A binder at this site on EthD, a possible ethyl tert-butyl ether degradation protein from Actinomycetes, faces mixed chemistry: nonpolar side chains from helices and strands lie close to lysines, an aspartate and small polar groups. Here the binder is a nanobody. All effects on binding described below come from a structure prediction model, and none from laboratory measurement.

The target sequence is: MFRISVCYGQPTDPEAFDDYYGQTHVPLTLKIPGLTGFTTGKPRSLKPGQDAPYYMVATLSFDSAEALKAALKSPEMASAGADVANFATGGVTLYSTEEINRG

The starting nanobody is: QVQLVESGGGLVQAEGSLRLSCLVSGDIGYFAILGWYRQAPGKQREFVARIVAFDYTDYADSVRGRFTISKDNSKKTLYLQMGSLQPEDTAVYYCRLKNYRVYWGQGTQVTVSS

Co-folded model of the target and the binder:
Amino acid sequence: MFRISVCYGQPTDPEAFDDYYGQTHVPLTLKIPGLTGFTTGKPRSLKPGQDAPYYMVATLSFDSAEALKAALKSPEMASAGADVANFATGGVTLYSTEEINRG
Amino acid sequence: QVQLVESGGGLVQAEGSLRLSCLVSGDIGYFAILGWYRQAPGKQREFVARIVAFDYTDYADSVRGRFTISKDNSKKTLYLQMGSLQPEDTAVYYCRLKNYRVYWGQGTQVTVSS
Repeated sequence: MFRISVCYGQPTDPEAFDDYYGQTHVPLTLKIPGLTGFTTGKPRSLKPGQDAPYYMVATLSFDSAEALKAALKSPEMASAGADVANFATGGVTLYSTEEINRG
Repeated sequence: QVQLVESGGGLVQAEGSLRLSCLVSGDIGYFAILGWYRQAPGKQREFVARIVAFDYTDYADSVRGRFTISKDNSKKTLYLQMGSLQPEDTAVYYCRLKNYRVYWGQGTQVTVSS
């Protein structure tokens, strides 16, 4: 299984971020071919007195490297990626992982 | 708002090499699909190579093993390293970017003499 993680920094207007993401960005993301999982969460720091490192983390899952490559070549992925500038005022960190089941 | 400017074309002898550059300006977003296409006189524009996120690449069969696409995000530049050039590689080469829209550069002429 392959995952893309999209980590959003603190936006200038969190309410506008949430509204736009839910109303506009989520439907665009759901069009990505081969997507088998799509979750979002707002992290909390495990250390008292520390802010979370990100405002929100989105996770996109694909069952194979071939599915991930096909998604990355798709116009739907390109459109979703271009849409990020419309709401992500706090910046974005992206990475991909190959998931290994450890039990 | 996105602009693409190619350079590096020219005249080269068969078996020679050239490196094409495409300077990308504007906000292209994430996961944009970047690539090279070419058009020989009297022929349709055809796919040559593309590069997507995490540096996955795809090549036309006619250029696989001879051409290499790459990018330098710090210089906002897409490259096409062309090796073992043959006369049939003669064409205008176009940089292409896909996000919401498709953007094309103006093209750069590559001429391979026998």

Residues are numbered sequentially along each chain, without an antibody numbering scheme. In the nanobody's first binding loop, CDR1, Tyr30 and Phe31 reach both helix and strand residues of the target, while Ile33 meets target Lys73 and Ala78. CDR2 gathers around target Lys69, Leu72 and Lys73, and CDR3 follows the stretch from target Pro75 to Asn86. Each trial alters the template, meaning the best design so far, and only swaps from an improving trial are carried forward.

The first trial makes p.Asn99Leu in CDR3, and computed binding goes down sharply. Asn99 rests against target Ala82, but with leucine the model cannot place the nanobody reliably. A larger, nonpolar side chain may fit poorly here, although there are no dependable new contacts to show why.

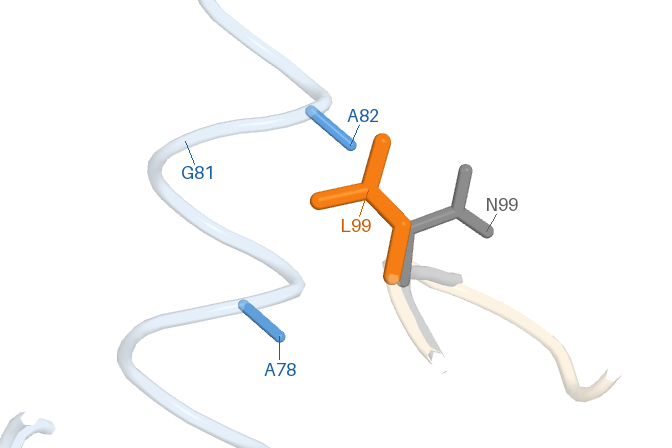
The p.Asn99Leu variant is laid onto the earlier pose, with the old side chain gray, the new one orange and target Ala78, Gly81 and Ala82 blue. The close-ups each come from a single predicted structure, whose polar contacts are dashed; only those that persist from model to model count as bonds in the text.

Together, p.Arg50Leu and p.Tyr56Leu in CDR2 are predicted to boost binding, and both enter the template. Arg50 has no consistent partner, whereas Leu50 lies against target Lys73, plausibly using the lysine's hydrocarbon stem. Leu56 keeps the tyrosine's contact with target Lys69 but gives up Leu68 and Leu72. Binder Phe31 also loses touch with target Ile4. This trial alone cannot divide the credit between the swaps.

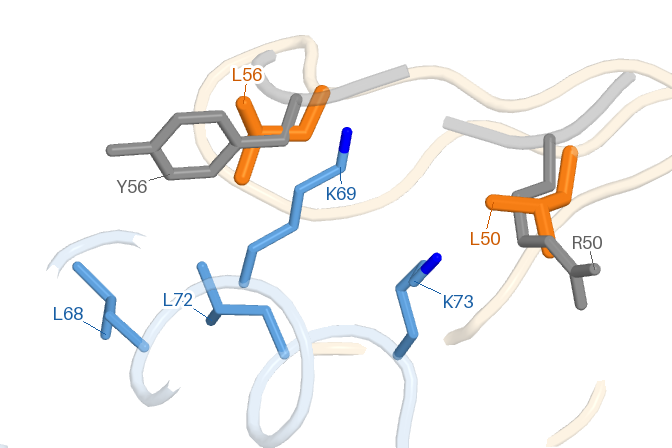
Swaps p.Arg50Leu and p.Tyr56Leu appear with target Leu68, Lys69, Leu72 and Lys73.

In CDR3, p.Lys98Arg is expected to enhance affinity, so it joins the template. Both side chains are positive and both lean on target Pro75. Arginine's broad, flat tip may cover the proline ring better, but the unchanged contact does not itself explain the gain.

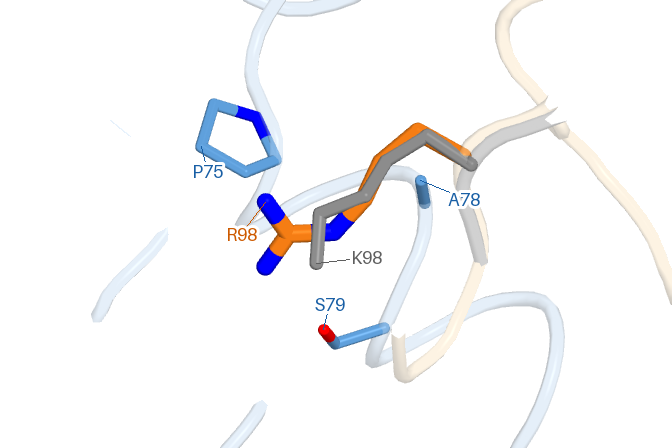
Target Pro75, Ala78 and Ser79 are drawn around p.Lys98Arg.

With p.Asp58Phe in CDR2, computed binding stays about level, and the template keeps aspartate. Asp58 forms a salt bridge, a pairing of opposite charges, with target Lys73. Phenylalanine instead lies against target Lys69 and Lys73, while binder Leu56 loses Lys69. The new packing may roughly repay what is lost.

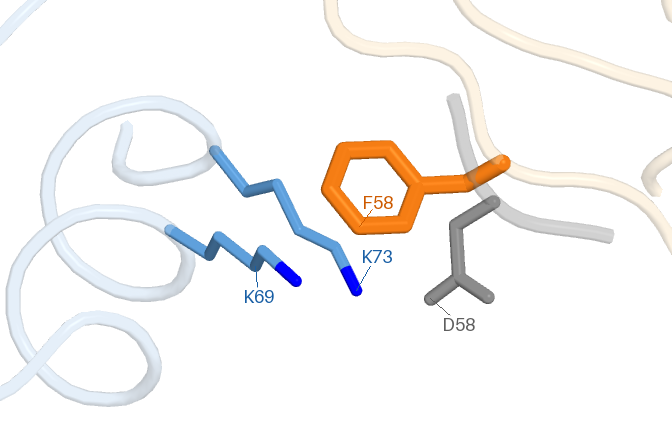
The swap p.Asp58Phe is shown beside target Lys69 and Lys73.

Combining p.Phe54Tyr and p.Asp58Glu in CDR2 is predicted to diminish binding. Phe54 touches target Leu72, Tyr95 and Ser96, of which tyrosine retains only Leu72. Glu58 preserves the salt bridge, and binder Asn99 gains a backbone hydrogen bond to target Ser79. The lost strand contacts suggest that the added hydroxyl is awkward, but the longer acid could share the blame.

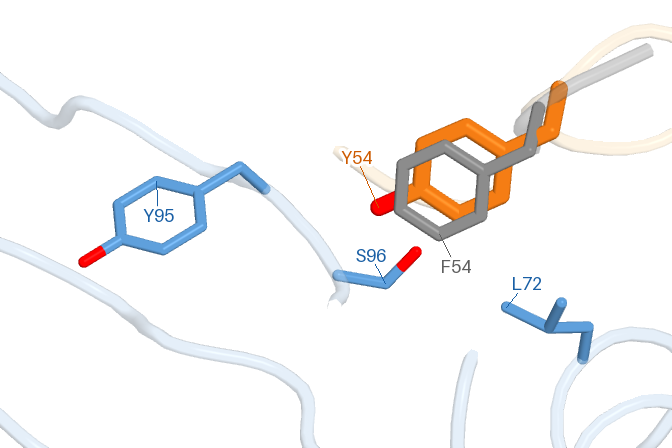
The p.Phe54Tyr swap appears with target Leu72, Tyr95 and Ser96.

Next comes p.Leu50Lys, and computed binding goes down. Where leucine sits against target Lys73, lysine only grazes it, perhaps because like charges repel. Other contacts shift too: binder Ile33 loses target Lys73 and Ser74, and binder Phe54 loses target Tyr95. New contacts with target Leu72 and Ser79 apparently do not compensate.

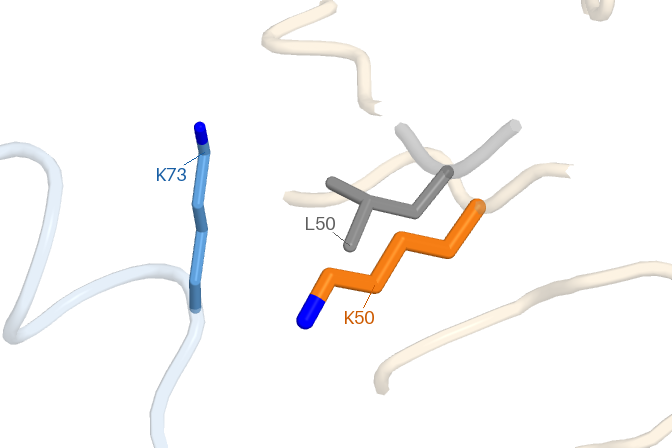
Target Lys73 is drawn beside p.Leu50Lys.

The swap p.Leu56Lys is expected to reduce affinity greatly. Leucine's packing against target Lys69 gives way to faint contact with Lys69 and Leu72. The likely cost is twofold, since a nonpolar contact weakens and a positive charge arrives beside a helix that already carries lysines.

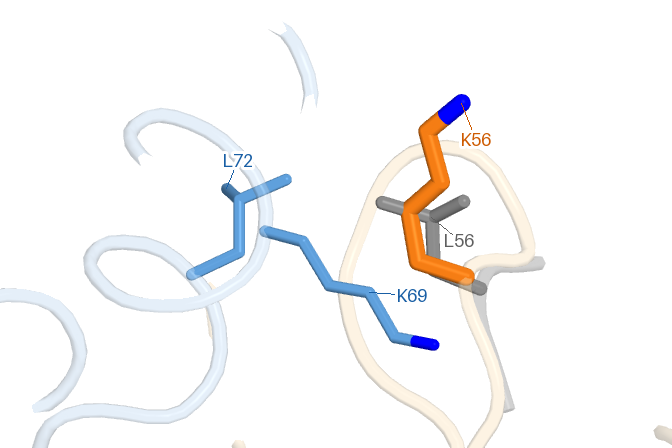
This view shows p.Leu56Lys with target Lys69 and Leu72.

After p.Leu50Ala, computed binding falls. Alanine makes no lasting contact with the target, although binder Asp58 now settles against target Lys73. Because alanine adds no charge, the result suggests that leucine's reach matters in its own right.

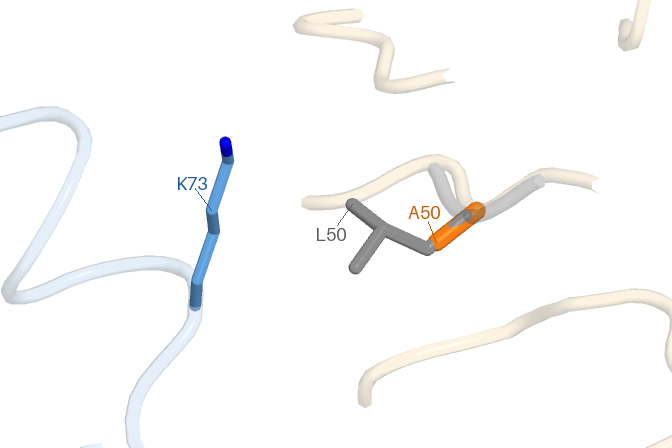
The p.Leu50Ala swap is shown next to target Lys73.

In CDR1, p.Tyr30His leaves predicted affinity essentially unchanged and is not kept. Histidine preserves the contacts with target Gly81, Val84, Val92 and Leu94, along with the backbone-to-backbone hydrogen bond to Gly81, though binder Asn99 loses target Ala82. A smaller ring seems sufficient, which implies that tyrosine's hydroxyl contributes little.

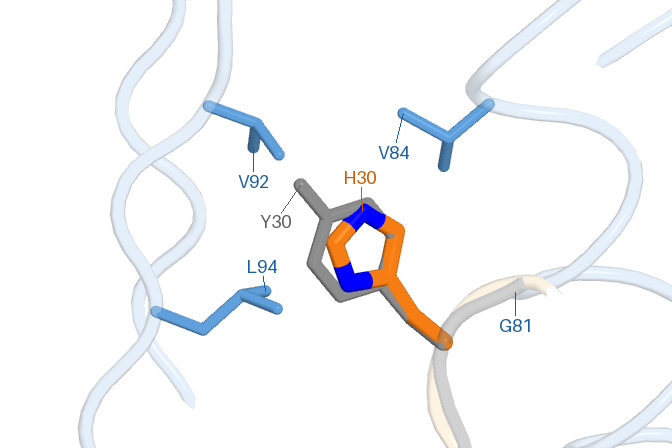
Target Gly81, Val84, Val92 and Leu94 surround p.Tyr30His.

At the same position, p.Tyr30Lys is predicted to diminish binding severely. Lysine keeps the backbone hydrogen bond and still reaches target Gly81, Val92 and Leu94, but loses Val84, while binder Ile33 loses target Ser74. So large a drop probably reflects the cost of drawing a charge out of water into nonpolar surroundings.

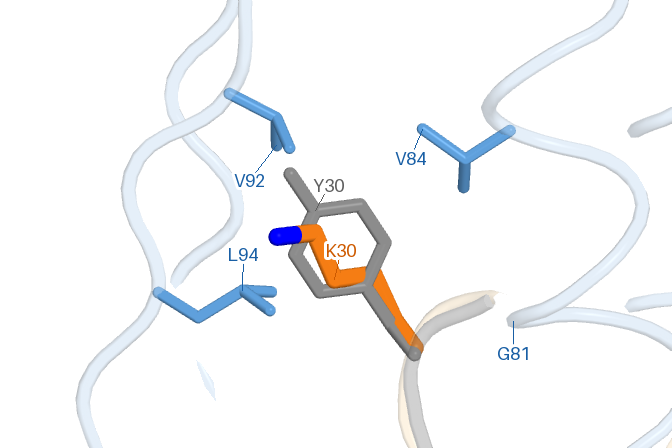
The swap p.Tyr30Lys appears among target Gly81, Val84, Val92 and Leu94.

The reversion p.Leu50Arg is expected to reduce affinity. Arginine again finds no regular partner, and leucine's contact with target Lys73 disappears. Binder Asp58 gains packing against that lysine and binder Asn99 a backbone hydrogen bond to target Ser79, without making up the loss. By isolating half of the earlier double swap, this trial shows that Leu50 helps in the current template.

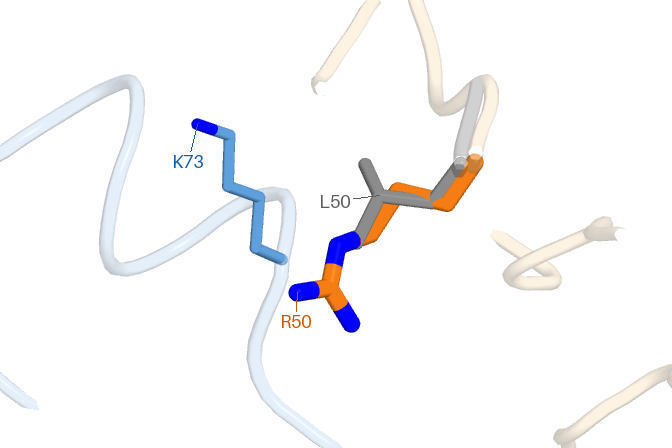
The reversion p.Leu50Arg is drawn with target Lys73.

With p.Tyr100Leu in CDR3, computed binding goes down. Tyr100 lies along target Ser79, Ala82 and Asp83, and hydrogen bonds to Asn86 and to both the side chain and backbone of Asp83. Leucine keeps only the packing against Ser79 and Ala82. A purely aliphatic side chain may be a poor match for this polar patch.

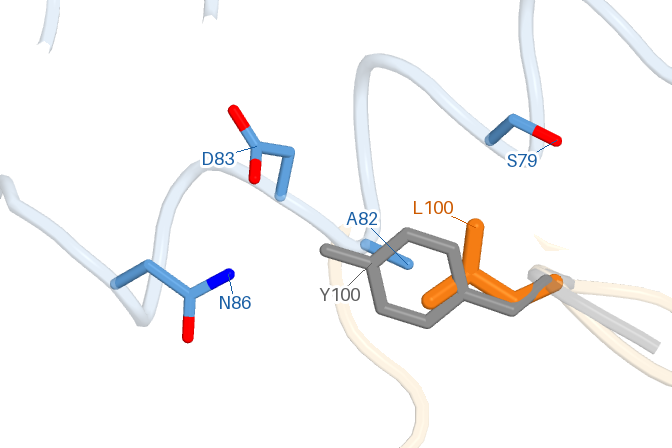
Target Ser79, Ala82, Asp83 and Asn86 frame p.Tyr100Leu.

The swap p.Tyr100Gln makes little difference to predicted binding, so tyrosine stays. Glutamine touches only target Ala82 and also lacks tyrosine's hydrogen bonds, so their loss alone cannot explain the leucine result. Glutamine's polarity may suit the surroundings, but the contacts do not account for the difference.

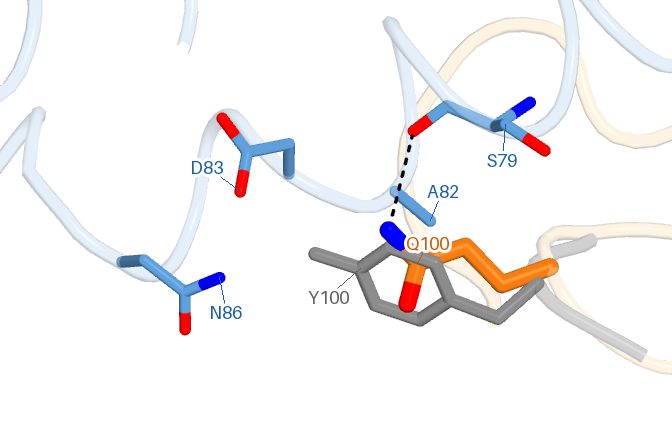
Here p.Tyr100Gln appears with target Ser79, Ala82, Asp83 and Asn86.

Back in CDR1, p.Ile33Tyr sends computed binding steeply down. Isoleucine fits against target Lys73, Ser74 and Ala78, while tyrosine holds only Lys73, adding a hydrogen bond to its backbone. Binder Phe31 gains target Gly81, but binder Tyr30 loses its backbone bond to that glycine, and CDR3 sheds contacts with target Ser79 and Ala82. The bulky ring probably nudges the neighboring loops out of place.

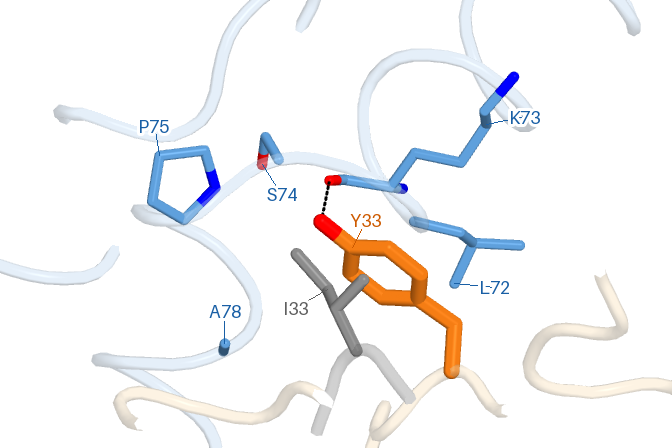
The swap p.Ile33Tyr is shown with target Leu72, Lys73, Ser74, Pro75 and Ala78.

Nearby, p.Phe31Val is expected to reduce affinity by a wide margin. Phenylalanine spans target Leu72, Met77 and Leu94, and in this comparison Ile4 as well, whereas valine reaches only Met77. Valine is also hydrophobic, but seems too short to bridge the helix and strand sides of this patch.

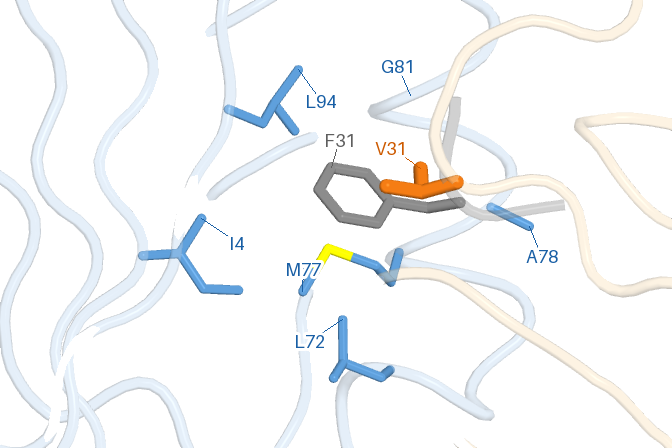
Target Ile4, Leu72, Met77, Ala78, Gly81 and Leu94 surround p.Phe31Val.

With p.Tyr30Ile, computed binding goes up, and the template takes the swap. Isoleucine contacts target Gly81, Val84 and Leu94, giving up Val92 and the backbone hydrogen bond, while binder Phe31 gains Gly81. A compact, nonpolar side chain may let these neighbors settle more snugly. The hydrogen bond is evidently dispensable in the model.

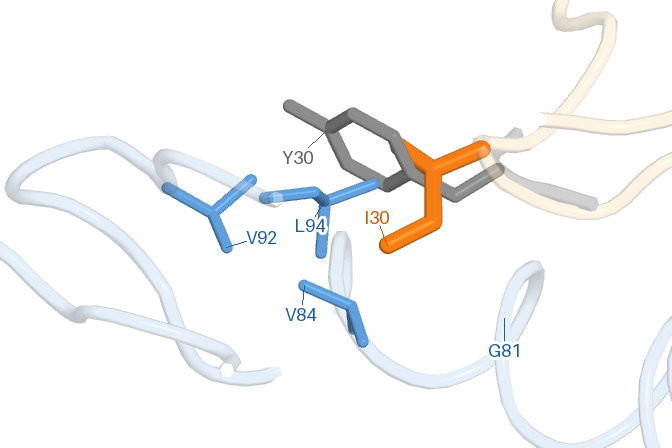
The p.Tyr30Ile swap is drawn with target Gly81, Val84, Val92 and Leu94.

Pairing p.Leu56Ile in CDR2 with p.Asn99Asp in CDR3 leaves expected affinity about where it is, and neither is retained. Isoleucine meets target Lys69 as leucine does. Asn99 by now only brushes the target, whereas aspartate rests on target Ala82. Both swaps roughly preserve size and may be neutral, though opposing effects could also cancel.

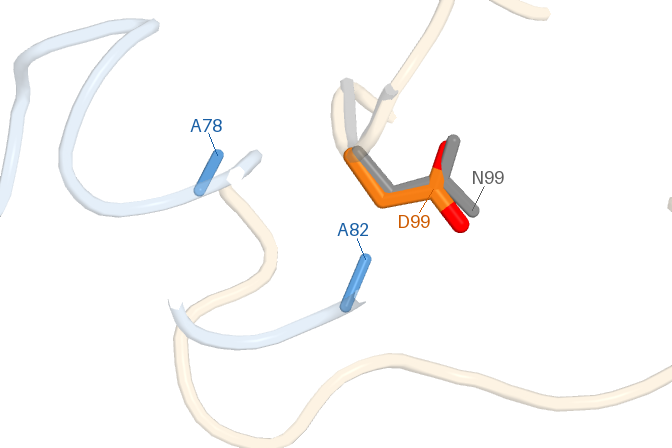
Target Ala78 and Ala82 are shown beside p.Asn99Asp.

The swap p.Ile30Arg is predicted to diminish binding drastically. Isoleucine sits among target Gly81, Val84 and Leu94, but the arginine variant yields no trustworthy placement from which to read contacts. Taken with the lysine result, this suggests that the patch rejects long, positively charged side chains.

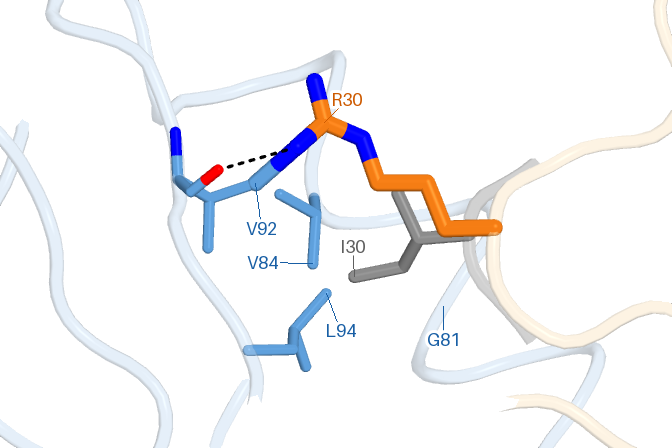
This view shows p.Ile30Arg with target Gly81, Val84, Val92 and Leu94.

With p.Tyr100Trp, computed binding holds roughly steady, and the template is unchanged. Tryptophan still covers target Ser79, Ala82 and Asp83 and extends to Leu28, but tyrosine's hydrogen bonds vanish and binder Ile33 loses target Ser74. The broader ring may offset those losses.

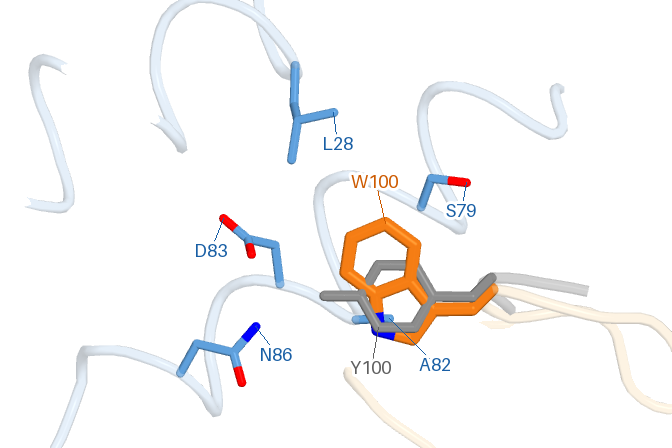
The swap p.Tyr100Trp appears with target Leu28, Ser79, Ala82, Asp83 and Asn86.

The best design overall carries p.Tyr30Ile, p.Arg50Leu, p.Tyr56Leu and p.Lys98Arg. It is predicted to bind far better than the starting nanobody, and its interface is modelled with confidence.

Its sequence is: QVQLVESGGGLVQAEGSLRLSCLVSGDIGIFAILGWYRQAPGKQREFVALIVAFDLTDYADSVRGRFTISKDNSKKTLYLQMGSLQPEDTAVYYCRLRNYRVYWGQGTQVTVSS

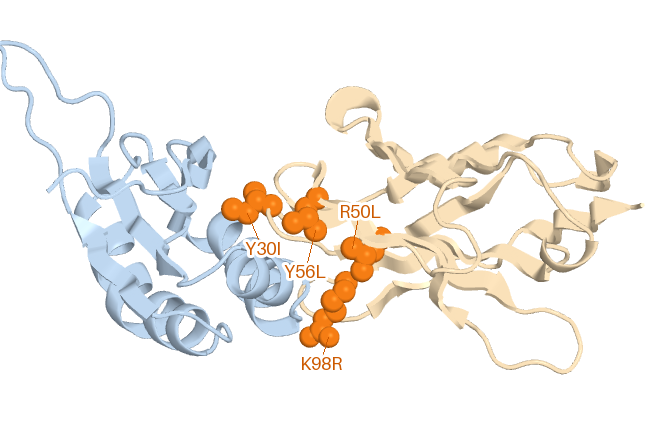
The whole final complex shows the target in pale blue and the binder in pale orange, with side chains that differ from the start as orange spheres.

The predictions favor a binder built around well-fitted nonpolar side chains. In CDR1, that means isoleucine at 30 against target Val84 and Leu94, a large ring at 31 across target Leu72, Met77 and Leu94, and a compact side chain at 33. In CDR2, they favor Leu50 against target Lys73 and leucine, or perhaps isoleucine, at 56 against target Lys69. Binder Val52 and Phe54 cover target Leu72, with Phe54 extending to the strands, though neither is varied alone. The salt bridge from binder Asp58 can be traded for packing without clear gain.

In CDR3, the predictions prefer arginine to lysine at 98 beside target Pro75, a small polar residue at 99, and tyrosine, glutamine or tryptophan at 100 near target Ala82 and Asp83. They argue against positive charge at binder positions 30, 50 and 56, shortened side chains at 31 and 50, a bulky ring at 33, and leucine at 99 or 100.